# Mutating a minibinder against a SurA N-terminal domain-containing protein

The target was a SurA N-terminal domain-containing protein from a Chloroflexota bacterium.

Target sequence: MLQKLSVIVLAVALSACGTRASNGEQLTVNGQAVSLSLYHALVAAEEQRVERSGAEISSQTPAGRRKKASIEASVIREVTRDAIIGQLAQARGIRLTAAELRQRVSAAEQAFGGAGPFEEALQQAGLSRMEFATIVRFRILESHLSEIATGGSAGIDGAVLKAHVVITLGPCTGGAAYPDCLSAGS

Starting minibinder: MDEDREILLIIAEILFSRPRPSNDRYYALLDGKDVREVLRSFSDEELREFLEGIREYIAENRR

Here is the predicted structure of the unmutated complex.
Amino acid sequence: MLQKLSVIVLAVALSACGTRASNGEQLTVNGQAVSLSLYHALVAAEEQRVERSGAEISSQTPAGRRKKASIEASVIREVTRDAIIGQLAQARGIRLTAAELRQRVSAAEQAFGGAGPFEEALQQAGLSRMEFATIVRFRILESHLSEIATGGSAGIDGAVLKAHVVITLGPCTGGAAYPDCLSAGS
Amino acid sequence: MDEDREILLIIAEILFSRPRPSNDRYYALLDGKDVREVLRSFSDEELREFLEGIREYIAENRR
Repeated sequence: MLQKLSVIVLAVALSACGTRASNGEQLTVNGQAVSLSLYHALVAAEEQRVERSGAEISSQTPAGRRKKASIEASVIREVTRDAIIGQLAQARGIRLTAAELRQRVSAAEQAFGGAGPFEEALQQAGLSRMEFATIVRFRILESHLSEIATGGSAGIDGAVLKAHVVITLGPCTGGAAYPDCLSAGS
Repeated sequence: MDEDREILLIIAEILFSRPRPSNDRYYALLDGKDVREVLRSFSDEELREFLEGIREYIAENRR
């Protein structure tokens, strides 16, 4: 009856193997892997918004490459900050259950006039319902953290500055190290 | 409805898109400004109108 112990060990090992994508992309914040699918969805959504405004994003021009790097840097800052929000919330015992999150997303649907208009809004934003829910989760946790005087916005920003970030992603794939690689698009 | 103003602010921030003319003043105010700060300054009525404008824009562009 040693099978139970073997399963536990394998589960831990498999969790550790999820830190680097097959294409060499990686983002971890204090040893916690950030969703690369969320990163790519957010970059694509912002690129779509910027293209609708008429801005050039083509990799064929220096201006287009700078704009894309700027978008990627902005998203890296957002998902890194969100990871820190989640870690601080966990450390403070601030919880948001799946049922509570589902209720909040349902409220968003109703505010937007029901499931049909809401789904159209997500499609226009380039987001799945799951990606939207993930963003909502971090914004709610941030709001709760901000209600604590020592853990407000300044506390989050300080934790971001101190975070151990391992990154091979977007503008952080060569040359300058994090965080200086995020300024390359400016 | 307004049981959770914070969720409505989050919706507006996440789903931000070009609204119909009825909301043009709000988008002009956002130019170069922190979107979250501007949205938080809205009254409940202004936020409802802003979200309605986004919904109308999306319906119009559904084709």

All structures and binding outcomes described here were predicted by computation, not measured.

## Side chains along binder helices 1 and 4

Step 1 was I54→L in binder helix 4. The starting design, which served as the template, had no reliable placement on the target, so I54 had no assignable contacts. As modeled, the mutation appeared to leave binding about the same. Exchanging these similar hydrophobic side chains did not settle the placement.

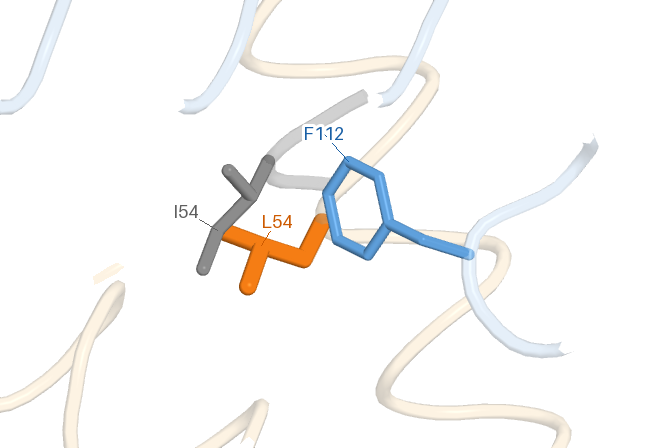
Binder I54→L with target F112, showing the old side chain in gray, the new one in orange and the target in blue. In every panel, a dashed line is a polar contact in that particular model; some don't hold up in repeat predictions, and the text doesn't count them.

Step 2, E13→K, reversed a charge in helix 1, at a position whose partners were also unknown. By the model's reckoning, the variant was a weaker binder than the template. Its pose stayed uncertain, so a preference for negative charge here was only an inference.

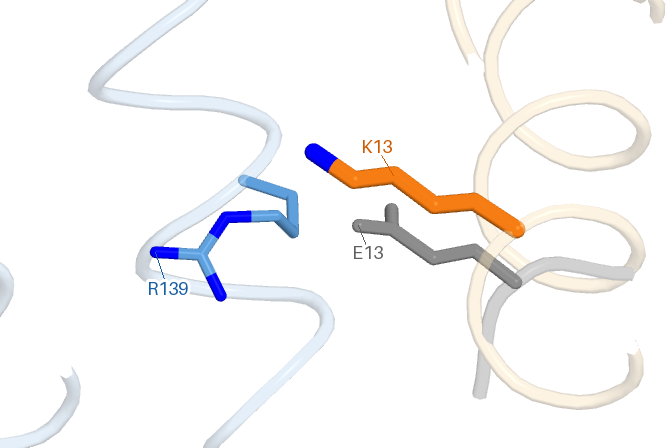
Binder E13→K with target R139.

Step 3 was R55→L in helix 4, replacing an arginine with no established contacts. Predicted affinity went down. Leucine gave up both charge and reach, but there was no dependable pose to show which mattered.

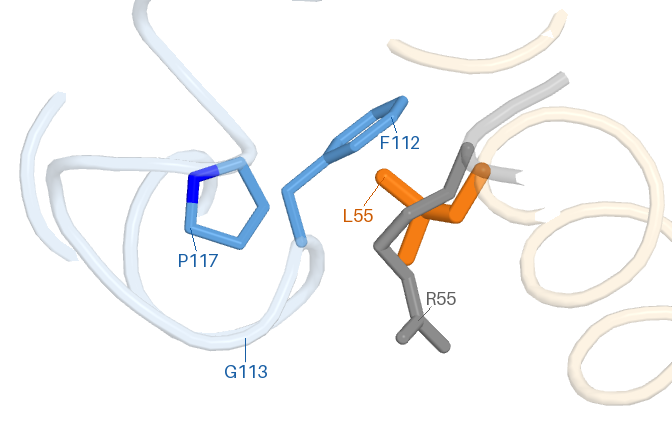
Binder R55→L with target F112, G113 and P117.

Step 4, I7→M, exchanged a branched helix 1 residue, its partners undetermined, for a longer, flexible one. The mutation left computed binding much as it was, and the binder's position remained unresolved.

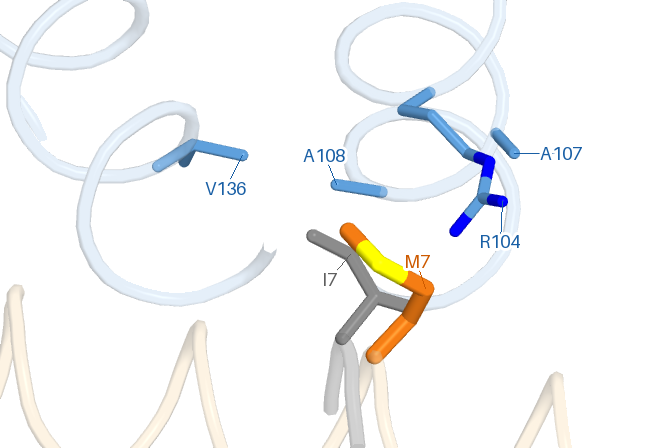
Binder I7→M with target R104, A107, A108 and V136.

Step 5 was D4→L, removing an acid with no assigned partner near the start of helix 1. Modeled binding appeared essentially unaffected. The added hydrophobic surface did not produce a convincing pose.

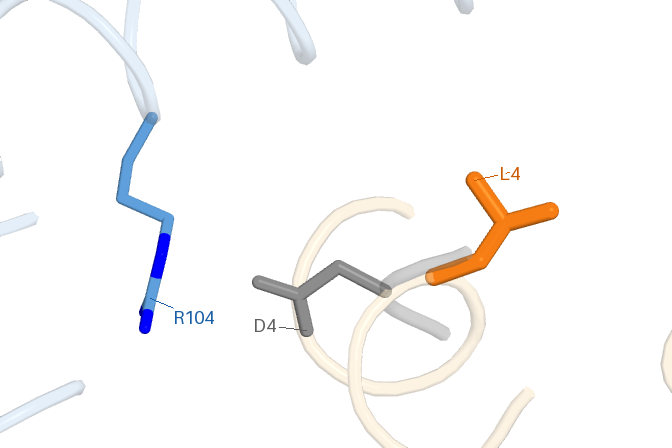
Binder D4→L with target R104.

Step 6, I7→V, shortened the still unplaced isoleucine by one carbon. The model rated this variant about as good a binder as the template. With the pose still unsettled, position 7 seemed indifferent to modest changes in hydrophobic shape.

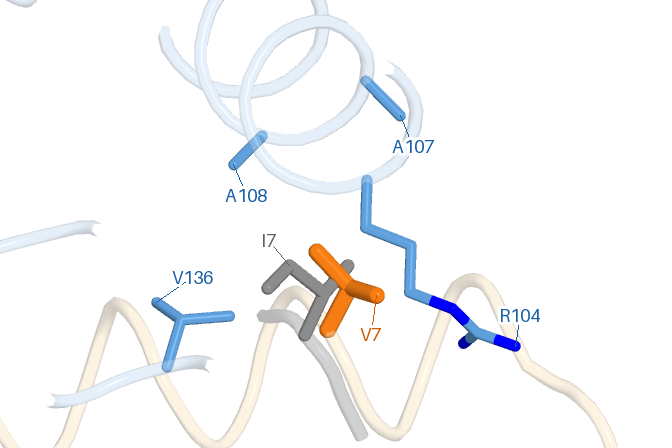
Binder I7→V with target R104, A107, A108 and V136.

Step 7 was L51→E, putting an acid in place of a helix 4 leucine with no known target contacts. Predicted affinity fell. No trustworthy contacts explained this, although a charge might have disturbed the binder's own hydrophobic packing. The starting design remained the template.

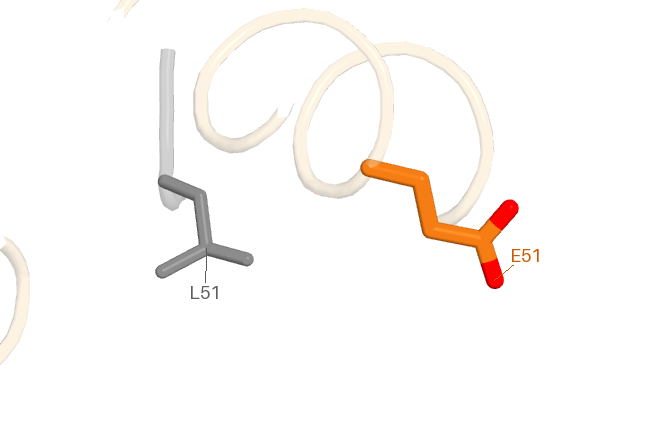
Binder L51→E, with the old binder laid onto the new pose and no target residue near enough to draw.

Step 8, I58→V, trimmed another helix 4 residue whose contacts were undefined. The mutation strengthened predicted binding, and the variant became the template. The complex now had a credible pose, in which V58 rested against target E120, A121 and Q124, with a backbone hydrogen bond to Q124. The smaller side chain may have let the helices sit closer, though there was no reliable earlier pose for comparison.

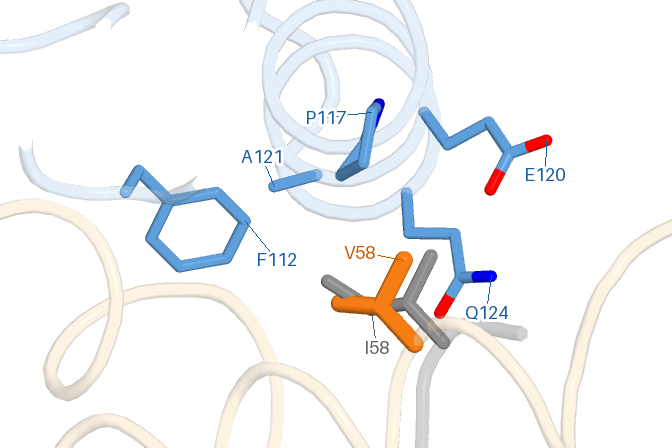
Binder I58→V with target F112, P117, E120, A121 and Q124.

## Around target F132 and Q124

Step 9 was I14→P in helix 1, where the isoleucine lay against target F132 and I135. In the model, this appeared to impair binding, and the pose became uncertain again. Proline lacks the backbone NH needed for helical hydrogen bonding, so it probably distorted the helix while also removing a hydrophobic contact.

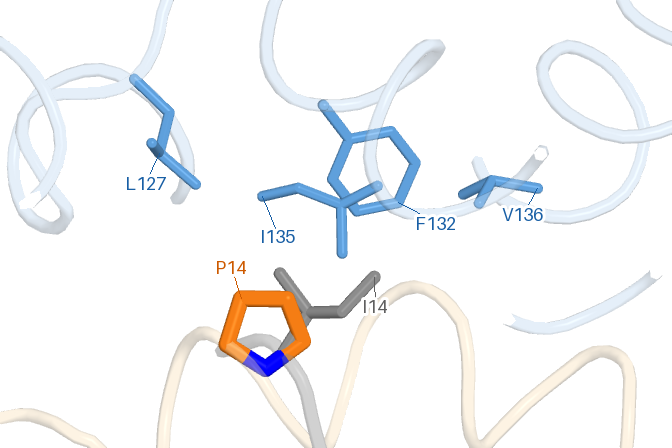
Binder I14→P, laid onto the earlier design's pose, with target L127, F132, I135 and V136.

Step 10, Y57→F, removed the hydroxyl from a helix 4 tyrosine that only grazed target Q124. The variant was predicted to bind about as well as the template and was not kept. F57 brushed Q124 just as lightly, suggesting that the hydroxyl contributed little. Elsewhere, the salt bridge between binder E6 and target R104 disappeared without evident cost.

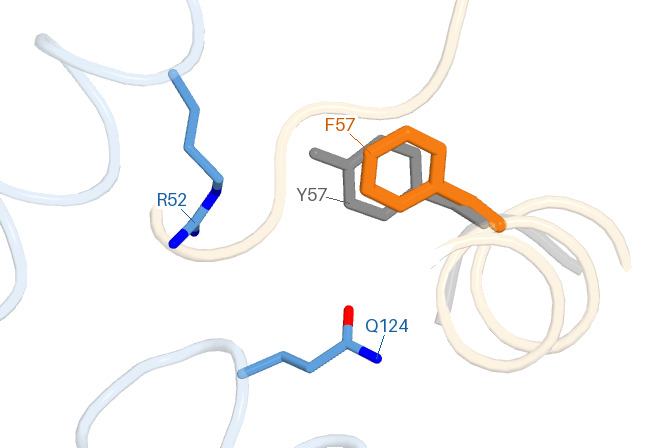
Binder Y57→F with target R52 and Q124.

## The N-terminal end of helix 1

Step 11 was E6→K. In the template, this glutamate formed a salt bridge with target R104 and a hydrogen bond to target S143. Predicted affinity dropped, and the binder could no longer be placed reliably. Since step 10 had lost the salt bridge harmlessly, repulsion between lysine and R104, or loss of the S143 bond, seemed a likelier cause than the missing bridge alone.

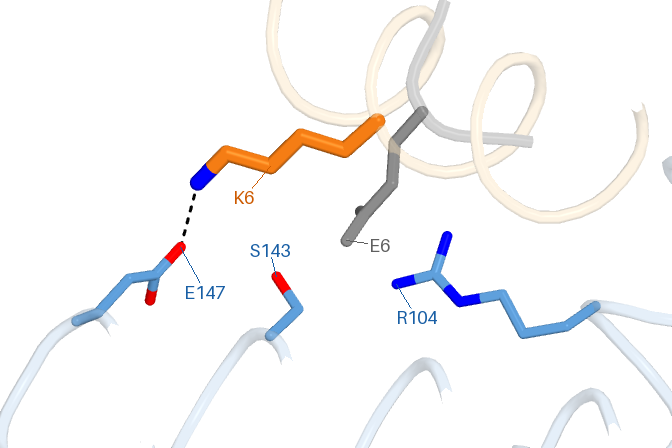
Binder E6→K with target R104, S143 and E147.

Step 12 combined E6→A with L8→F, changing that same partner of target R104 and S143 along with a leucine that touched target A111. The pair greatly weakened computed binding and left no well-defined pose. Alanine could not supply the polar contacts, and phenylalanine may have been too bulky beside A111, but neither mutation was tested alone.

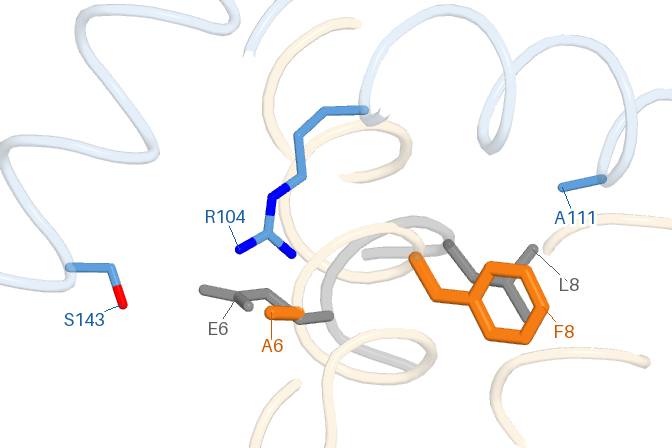
Binder E6→A and L8→F with target R104, A111 and S143.

## The middle and C-terminal end of helix 1

Step 13 was R18→A, at an arginine that leaned on target A125. The mutation appeared to enhance modeled binding, and this variant became the template. A18 made only glancing contact with target A121 and A125, while binder L15 gained packing against target F118 and L122. Binder E13 also came near the similarly charged target E78. In this pose, removing a long side chain that had no salt bridge perhaps let L15 settle in well enough to outweigh that repulsion.

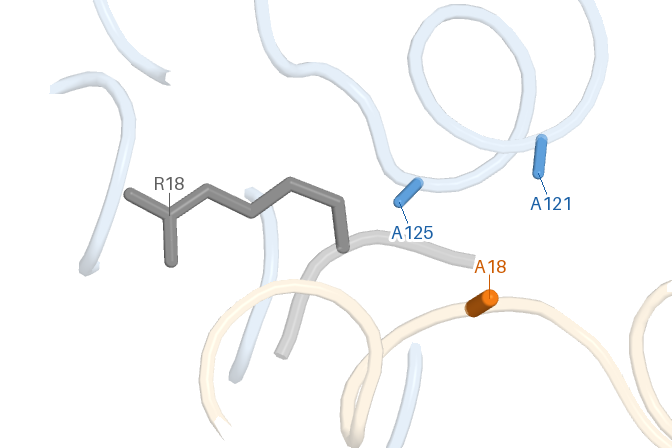
Binder R18→A with target A121 and A125, the old binder laid onto the new pose.

Step 14, I11→A, cut back an isoleucine nestled against target A108 and F112. By the model's estimate, the variant was a far weaker binder than the template. A11 only skimmed target F132. Binder I7 gained contact with target R104, but binder E13 lost its packing against target R139, as did binder F16 against target E46 and R49. The isoleucine probably acted as a hydrophobic anchor that positioned the rest of the helix.

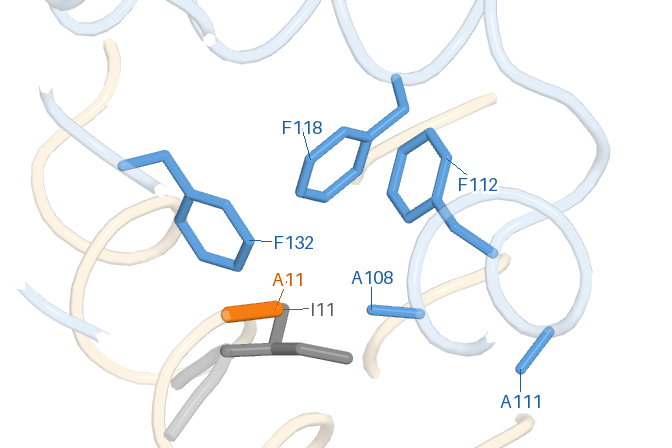
Binder I11→A with target A108, A111, F112, F118 and F132.

Step 15 paired L15→Y with R62→M. The leucine sat among target F112, F118, A121 and L122, while the arginine, in the binder's C-terminal loop, lay against target E120 and formed a salt bridge with it. Predicted affinity fell sharply, and no dependable pose remained. A larger, hydroxyl-bearing ring may have fitted the hydrophobic patch poorly, and methionine could not replace the ion pair, but their effects could not be separated.

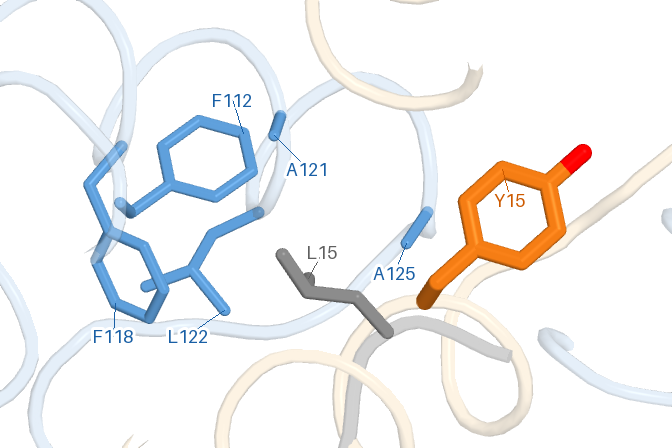
Binder L15→Y, laid onto the earlier design's pose, with target F112, F118, A121, L122 and A125.

Step 16 combined A18→R with P19→V. The alanine had been in marginal contact with target A121 and A125, and the proline had rested on target R52 and Q124. Together the mutations greatly strengthened predicted binding, and the variant became the template.

The pose shifted. R18 now formed a salt bridge with target E78 and lay along target A125 and L127, although it also approached the positive charge of target R139. V19 touched A125 and made a backbone hydrogen bond to R52. Binder M1 gained a backbone hydrogen bond to target E147, and binder E6 gained a hydrogen bond to target H144 while nearing the acidic E147. Binder E13 escaped its proximity to E78 but lost packing against R139, and binder L15 lost contact with target F118.

Because arginine was restored, this design differed from the step 8 template only by P19→V. Replacing proline plausibly freed the end of the helix to adopt a pose where arginine was useful, which would also fit the benefit of removing it in step 13. Alanine at 18 was never tested beside V19.

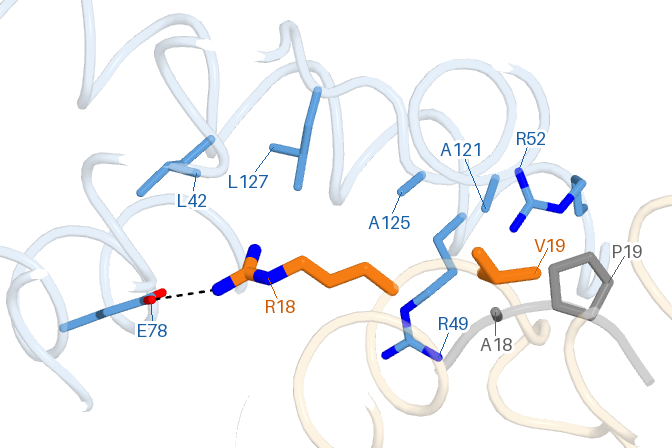
Binder A18→R and P19→V with target L42, R49, R52, E78, A121, A125 and L127, the old binder laid onto the new pose.

## The interface as a whole

The best design came from step 16. It carried P19→V and I58→V, had a confidently modeled interface, and was predicted to bind far better than the start.

Final sequence: MDEDREILLIIAEILFSRVRPSNDRYYALLDGKDVREVLRSFSDEELREFLEGIREYVAENRR

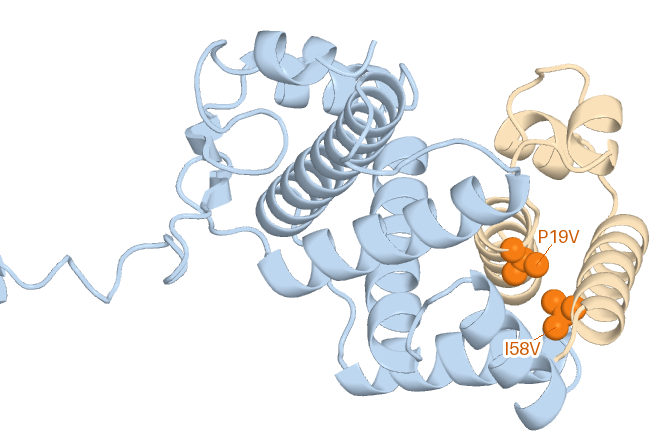
The final complex, with the target in pale blue, the binder in pale orange and side chains that differ from the start as orange spheres.

The predictions favored an aliphatic face on binder helix 1, with I7, I10, I11, I14 and L15 covering the target surface around A108, F112, F118, F132 and V136. On helix 4, they preferred valine to isoleucine at 58, beside target E120, A121 and Q124. They also preferred arginine to leucine at 55, which ended up against target F112 and P117.

Around that core, the favored design paired opposite charges: binder E3 and E6 with target R104, E13 with R139, R18 with E78, R36 with E142, and R62 with E120. The E13 pairing offered a likely explanation for step 2. Binder S17, V19 and R20 added backbone hydrogen bonds to target R49 or R52, with valine preferred over proline at 19 when arginine preceded it.

The predictions argued against lysine at binder positions 6 and 13, alanine at 11, proline at 14 and glutamate at 51. Aromatics at 8 and 15 were suspect too, though each was tried only alongside the removal of a charged contact. Overall, they favored an unbroken helix with medium-sized hydrophobic side chains, bordered by charges complementary to the target's.